Side-chain changes in a minibinder against a universal stress protein

The target, a universal stress protein from Pseudomonadota: MSNYQHILVAVDFSKEFNSVLAKAVELQKLYNARLTLIHVVEYTGAMYTGEIPLPEDLDLDQRLAKQAETKLQEMIDEQKLANAGYQVEIGTPKREIVRVAEEQEADLIVLGSHGRHGLQLLLGSTANGVLHLAGCDVLAVRVES

The starting binder, 63 residues long: PHKRRITKKEKREYLERLAKEDISHILFIKGENALDMIFFGPNGKPHPSFEPRKDGTIDMTEF

Here is the predicted structure of the unmutated complex.
Amino acid sequence: MSNYQHILVAVDFSKEFNSVLAKAVELQKLYNARLTLIHVVEYTGAMYTGEIPLPEDLDLDQRLAKQAETKLQEMIDEQKLANAGYQVEIGTPKREIVRVAEEQEADLIVLGSHGRHGLQLLLGSTANGVLHLAGCDVLAVRVES
Amino acid sequence: PHKRRITKKEKREYLERLAKEDISHILFIKGENALDMIFFGPNGKPHPSFEPRKDGTIDMTEF
């Protein structure tokens, strides 16, 4: 039986995320675990049709990261999460989530699974990537689209 | 035990089972040479209808 000590929760700020967070908190209380909320800001350069990253794209990424930090702190405060912190990264979600899990010694990664085709638990690209790269357990939580 | 790639038919059958059952979440347990799955219903209890394949773990790159 696994005995989780540090749970890393991937946050995408969707309204559906509350069910993902609720499940992670349930497990946190069961195991008396540390909780870390992680959000990864994807590189904004891919949003431009010119496709060449500009200095302004890097600045935008950092502004989005600062906004994410504020939102994560507000989420922790509003939900009154115990033994909880946040981490914001800029990069490729699957790579950054796995890297932070390894660096912080998380033993469970919790993330949402979004169904785009009406299937209840279809794994998305981020969840699939985390599954293949992670060295720890992964919990995929069904979310409504 | 070694990993193998899941066939398109196996993936479809697995997804059809998931769509028919009220699965709320899946726990993937990372072993040294294996990946196990525990499927949970809406009450948070393991769903007994879904068992790991007998020929070893499934490579999830095809899901």

The site centers on the target strand running from D137 to R142. In the starting model, the binder's second strand lies alongside it, with binder S24, I26 and F28 making backbone hydrogen bonds to target R142, A140 and V138. Side chains alternate along a strand, so binder H25 and L27 meet target L139 on one face, while binder F28 meets target L131 and V138 on the other. Nearby is a leucine-rich stretch of the target, G118 to L123.

All structures here are computer models, and every effect on binding is predicted from them rather than measured. Each step is compared with the parent sequence, meaning the best design up to that point.

Step 1. E10Q with N33Y appears inconsequential for predicted binding. Binder E10, in the first helix, and N33, in a loop, have no lasting contact with the target, so there is little to lose at either place. The variant cannot be placed reliably, which leaves the roles of the new side chains unknown. The parent sequence stays.

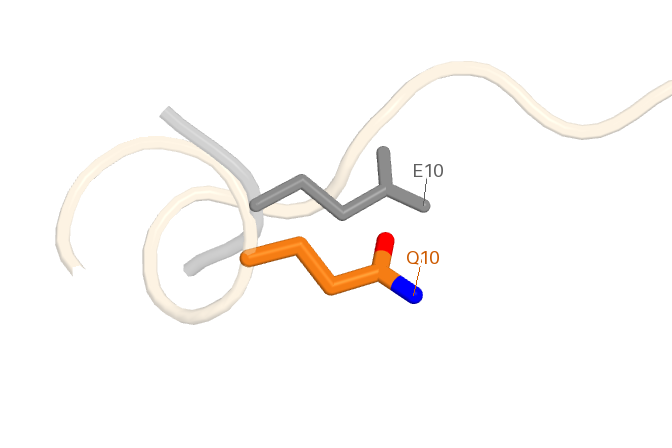
E10Q, with the variant laid onto the parent's pose, the old side chain gray and the new one orange; target residues, blue in close-ups, are too distant to appear. Only one of the repeated predictions is pictured each time, with dashes for its possible hydrogen bonds; the text counts only contacts that most of the models share.

Step 2. For D22F, I23V and L27S against this target, the prediction is unfavorable. In the parent, binder loop residue D22 forms a salt bridge with target R142, I23 grazes target L121 and R142, and L27 rests on target L139. Phenylalanine cannot replace the charge pair, and serine offers a leucine little nonpolar surface. Either loss could matter, but the variant has no dependable pose to check against, and it is dropped.

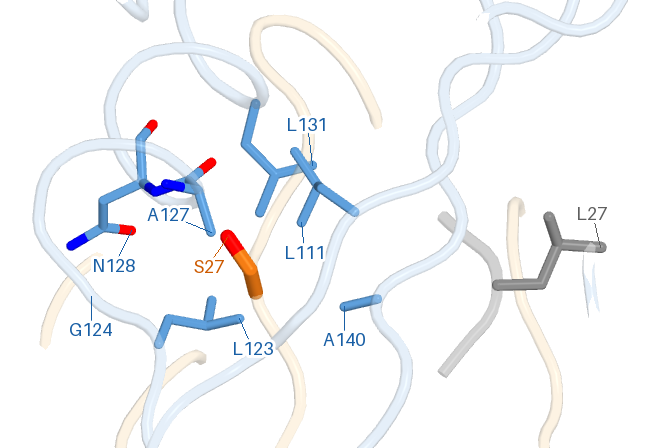
L27S, with the variant laid onto the parent's pose and target residues including L123, N128, L131 and A140.

Step 3. The calculations indicate that L27Y with T61N disfavors complex formation. Both changes replace a packing residue, since binder L27 lies against target L139 and T61, in the fifth strand, against target H132. A bulky tyrosine with a polar tip may suit L139 less well than leucine does, though the new arrangement is uncertain and T61N could share the blame. Neither change is kept.

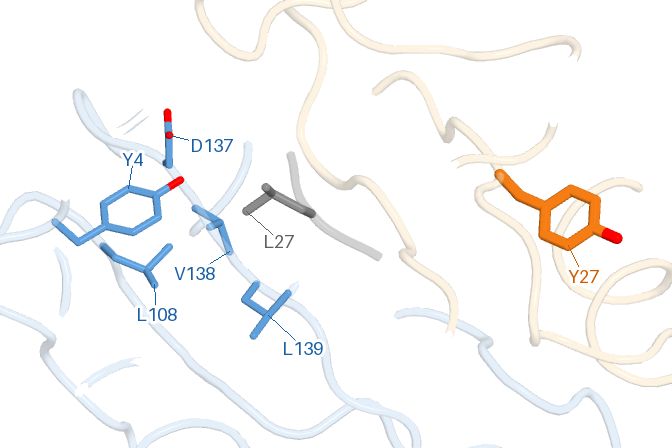
L27Y, overlaid on the parent's pose, with target Y4, L108 and D137 to L139.

Step 4. The A19E and D59S changes are neutral for predicted binding. Binder A19, in the first helix, only brushes target L119 and Q120, and the glutamate similarly brushes target G118. Binder position 59 makes no steady contact either way. Binder I26 also loses its packing against target L121, with no evident net cost. The parent sequence is unchanged.

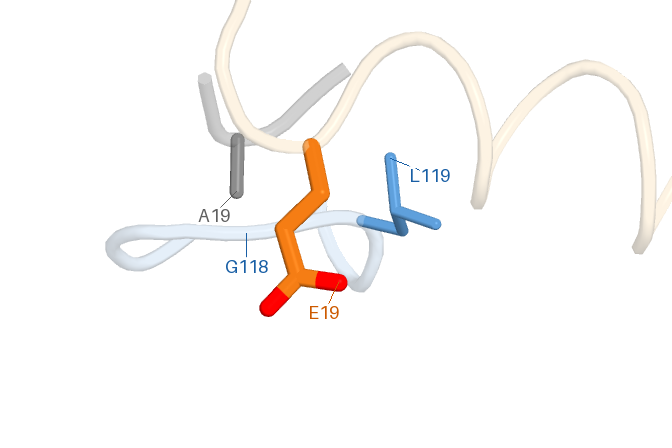
A19E beside target G118 and L119.

Step 5. With L15R and E21V in place, the binder is predicted to roughly match the parent sequence. Binder helix residue L15 skims target L119 and L122, whereas the arginine skims target Q120, and loop position 21 stays out of contact. The packing of binder I26 on target L121 goes again. The helix seems loosely enough engaged here to tolerate a charge, but the changes are not carried forward.

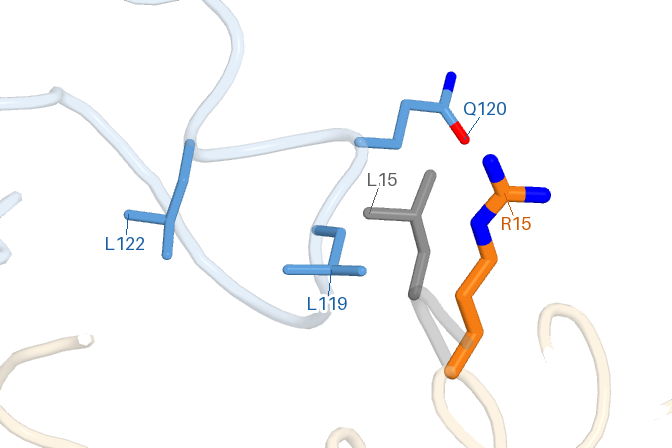
L15R with target L119, Q120 and L122.

Step 6. K45I with P48V appears strongly beneficial to predicted binding, and the variant becomes the parent sequence. Both positions are in the binder's fourth strand, and neither holds a target contact before or after. Binder I26 loses its packing on target L121, so the contacts do not explain the gain. One possibility is a better-formed binder sheet: isoleucine and valine favor strands, while proline lacks the backbone NH used in strand pairing.

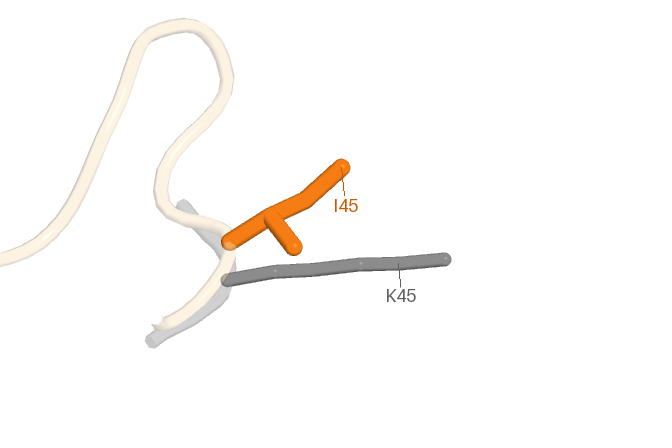
K45I, with no target residue near enough to draw.

Step 7. For E10Q with P46I, the computed verdict is favorable, and both join the parent sequence. Neither the old nor the new residues engage the target. Replacing another fourth-strand proline with a beta-branched residue fits the idea of a more regular sheet. E10Q was also part of a neutral pair in step 1, but no variant separates the two contributions.

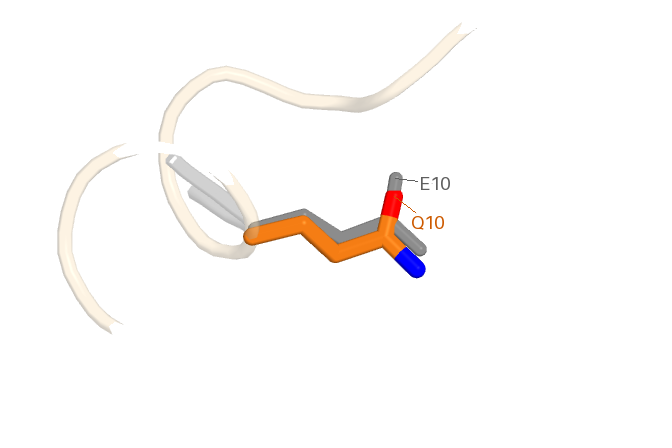
E10Q, with the old binder laid onto the new pose and no target residue within drawing range.

Step 8. The calculations indicate that L15M, A19I and L27Y together strongly disfavor complex formation, so they are dropped. In this parent the binder helix packs against the target, with L15 on target L119 and A19 on target G118 and L119. Isoleucine may crowd a spot where alanine fits, and tyrosine again replaces the binder leucine that covers target L139. The model finds no convincing placement for the variant, so both explanations are inferences.

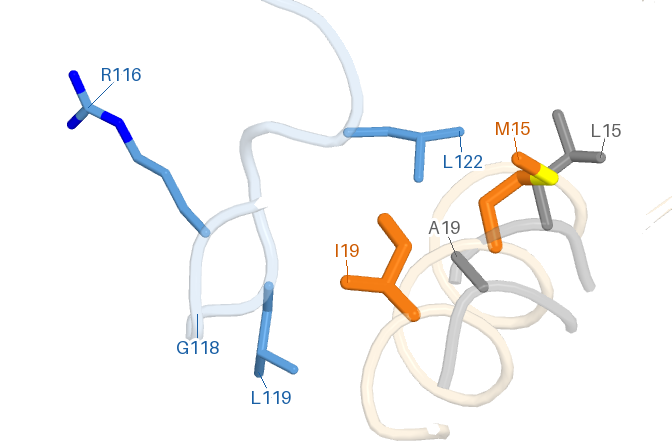
A19I and L15M with target R116, G118, L119 and L122.

Step 9. The H25Q and L27V changes hurt predicted binding badly and are discarded. Binder H25 lies over target L139 and V141, and L27 shares L139 with it. A flexible polar glutamine and a shorter valine would probably cover this nonpolar patch less well, although the variant's pose is unresolved. Serine, tyrosine and valine at binder position 27 have now all appeared in poorer designs, always alongside other changes.

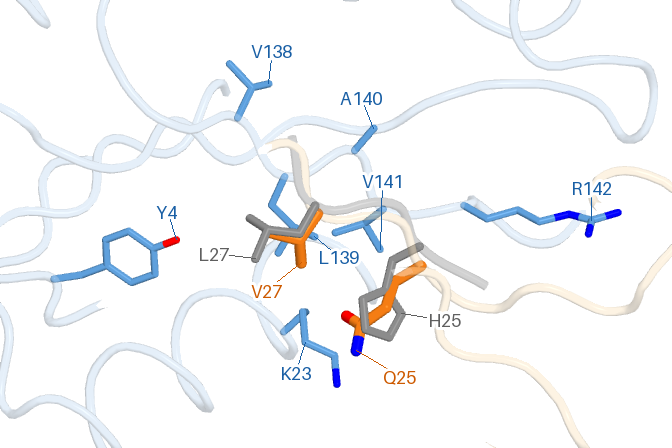
H25Q and L27V with target Y4, K23 and the strand from V138 to R142.

Step 10. With A19E and F28H in place, the binder is predicted to fall far below the parent sequence, which stays. Binder F28 sits among target L123, L131 and V138 while pairing with the V138 backbone. Histidine is smaller and more polar, a likely poor match for that cluster. A19E was tolerated in step 4, but the alanine is now more closely packed, so it may contribute too. No trustworthy pose is available to tell them apart.

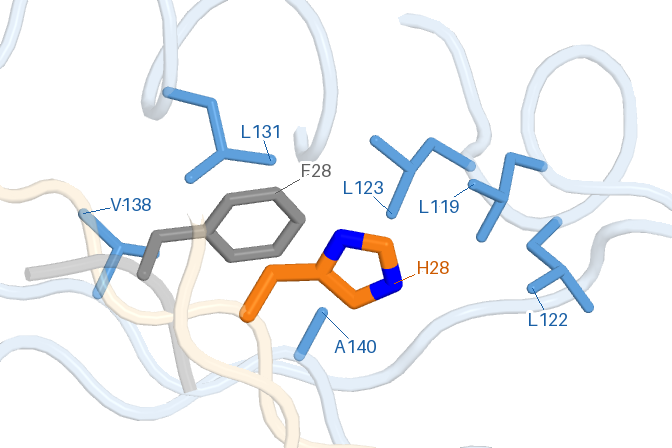
F28H among target residues including L123, L131 and V138.

Step 11. R17K with I29K appears to make little difference to predicted binding. Binder helix position 17 has no steady contact with either residue. Binder I29 packs against target D137, and the lysine keeps that packing while adding a salt bridge to D137 and a hydrogen bond to target S2. Such polar contacts may only repay the cost of shedding water and ordering a long side chain. The parent sequence is retained.

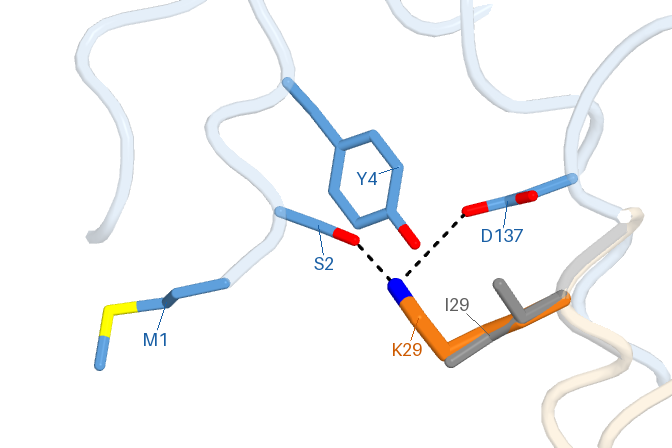
I29K with target M1, S2, Y4 and D137.

Step 12. For I26F with K30W, the prediction is strongly unfavorable, and neither is kept. Binder F26 preserves the backbone pairing with target A140 and gains packing on target L119 and A140. At binder position 30, lysine hydrogen-bonds to the backbone of target L131 and A134 and packs against C136. Tryptophan loses all of that, retaining only the backbone bond to target D137. An amino group suits exposed carbonyls at the end of a helix, so its loss is a plausible cause, though F26 is not cleared.

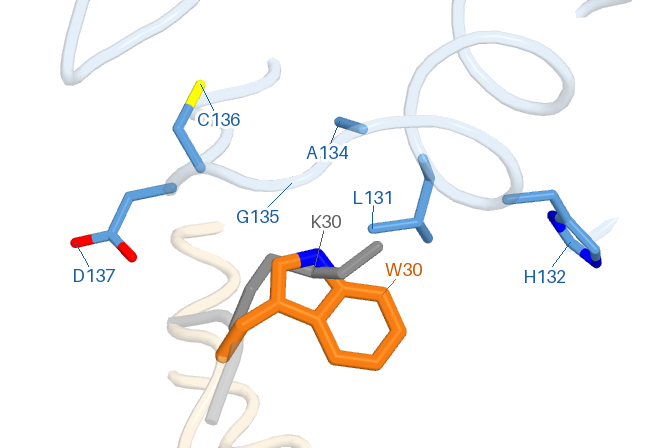
K30W with target L131, H132 and A134 to D137.

Step 13. The calculations indicate that E16K, G31K and G41L together favor complex formation, and all three enter the parent sequence. They sit in the binder's first helix, a loop and the third strand, respectively. None has a steady target contact before or after, so contacts offer no explanation. Replacing two glycines might stiffen the binder, and the added positive charge might also play a part.

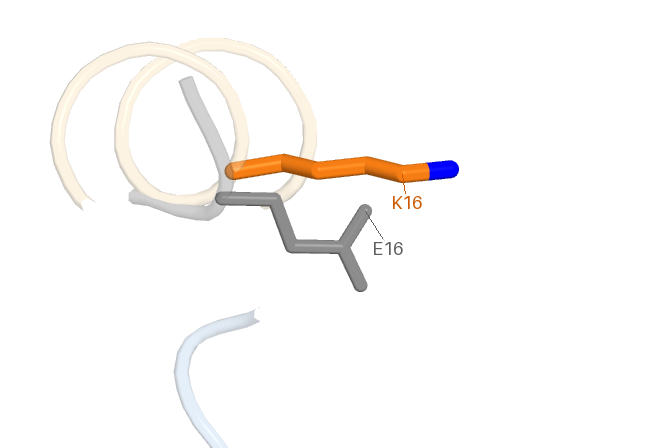
E16K, with no target residue close enough to be shown.

Step 14. The A19V, S24M and K30W changes sharply hurt predicted binding and are set aside. Binder A19 now packs on target G118 and L122, whereas valine contacts target L119 instead. Binder M24 keeps the backbone pairing with target R142. Tryptophan at binder position 30 leans on target L131 but gives up the hydrogen bonds to L131, A134 and D137 and the packing on C136. A second large drop involving K30W, with different companions, strengthens the case for lysine.

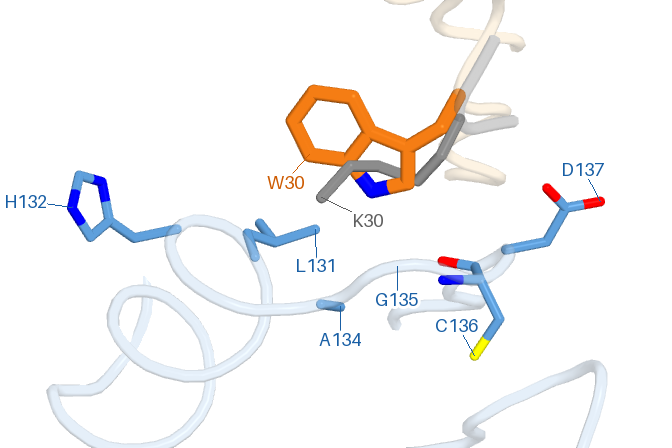
K30W alongside target L131, H132, A134, G135, C136 and D137.

Step 15. With S24H and I26L in place, the binder is expected to underperform the parent sequence, so the pair is dropped. The backbone bonds to target R142 and A140 both survive, but leucine loses the packing that binder I26 makes on target L122 in this parent. Isoleucine's shape and strand preference may suit the position better, though a cost from the histidine cannot be excluded.

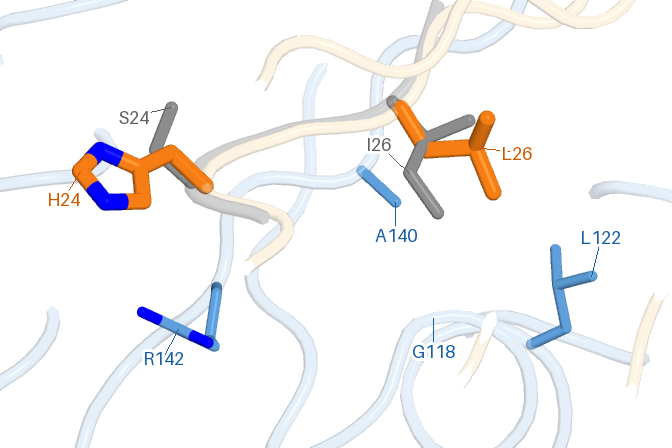
I26L and S24H with target G118, L122, A140 and R142.

Step 16. L15H with I29V appears inconsequential for modelled binding, and the parent sequence stays. Binder L15 has no steady contact in this parent, and histidine picks up packing on target L119 and L121 without a net benefit for the pair. Binder V29 rests on target D137 as isoleucine does. Together with step 11, this suggests that position 29 accepts quite different side chains.

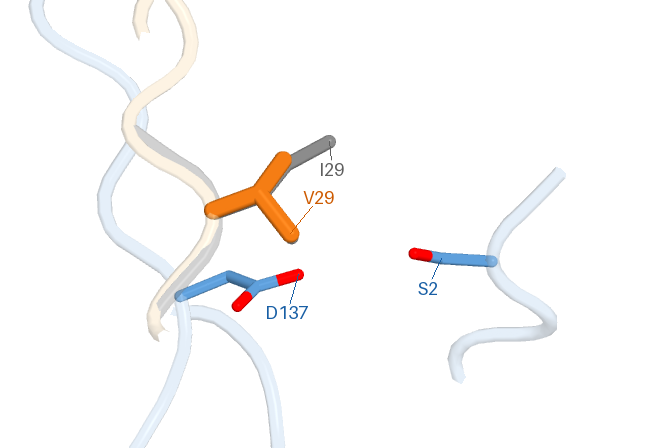
I29V beside target S2 and D137.

Step 17. For L15A, A19I and F28L, the computed result is strongly unfavorable, and they are not adopted. Binder position 15 stays out of contact, while I19 packs on target G118 and L119 in place of G118 and L122. Binder L28 keeps all of phenylalanine's partners. Elsewhere, binder L35 gains packing on target L131, and binder K30 loses it on target C136. These modest shifts do not clearly explain so large a drop. Leucine may fill the nonpolar cluster less completely, or isoleucine may displace the helix.

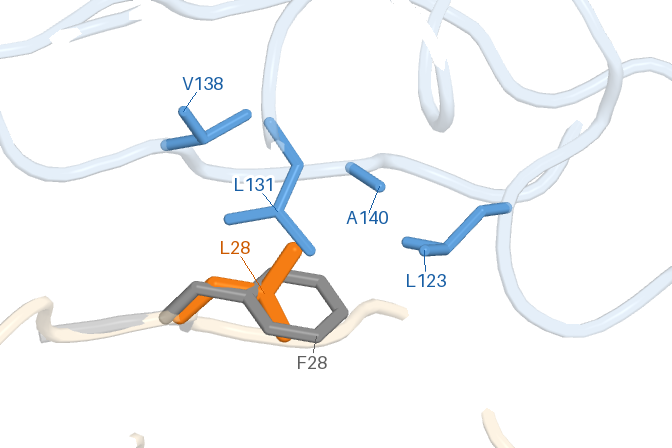
F28L with target L123, L131, V138 and A140.

The best design overall is the one from step 13: PHKRRITKKQKREYLKRLAKEDISHILFIKKENALDMIFFLPNGIIHVSFEPRKDGTIDMTEF

It carries E10Q, E16K, G31K, G41L, K45I, P46I and P48V. It is predicted to bind far better than the starting design, and its interface is modelled with confidence.

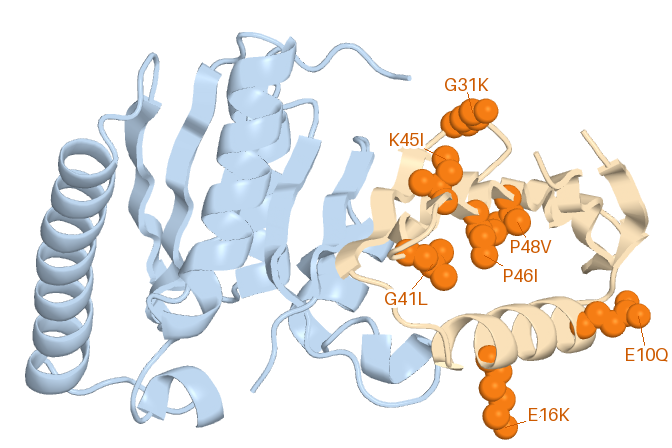
The whole final complex, with the target pale blue, the binder pale orange and the side chains that differ from the start as orange spheres.

For this target, the predictions favor a binder strand that pairs with target V138, A140 and R142 through the backbone of binder positions 28, 26 and 24. All the gains come from groups of changes away from the contacts, including strand-friendly residues in place of prolines, so the fold supporting that strand seems to deserve as much attention as the interface.

The side-chain preferences are inferred from combined changes. On one face, the predictions favor binder H25 and L27 covering the target L139 and V141 patch. On the other, they favor isoleucine at 26 against target L122 and phenylalanine at 28 among target L123, L131 and V138. They also favor lysine at binder 30 to reach the backbone of target L131 and A134, and a small alanine at binder 19 where the helix meets target G118. Binder positions 15 and 29 look more forgiving.

The changes to avoid, by these predictions, are tryptophan at 30, smaller or more polar residues at 28, departures from leucine at 27 or isoleucine at 26, and extra bulk at 19 once the helix is packed against the target.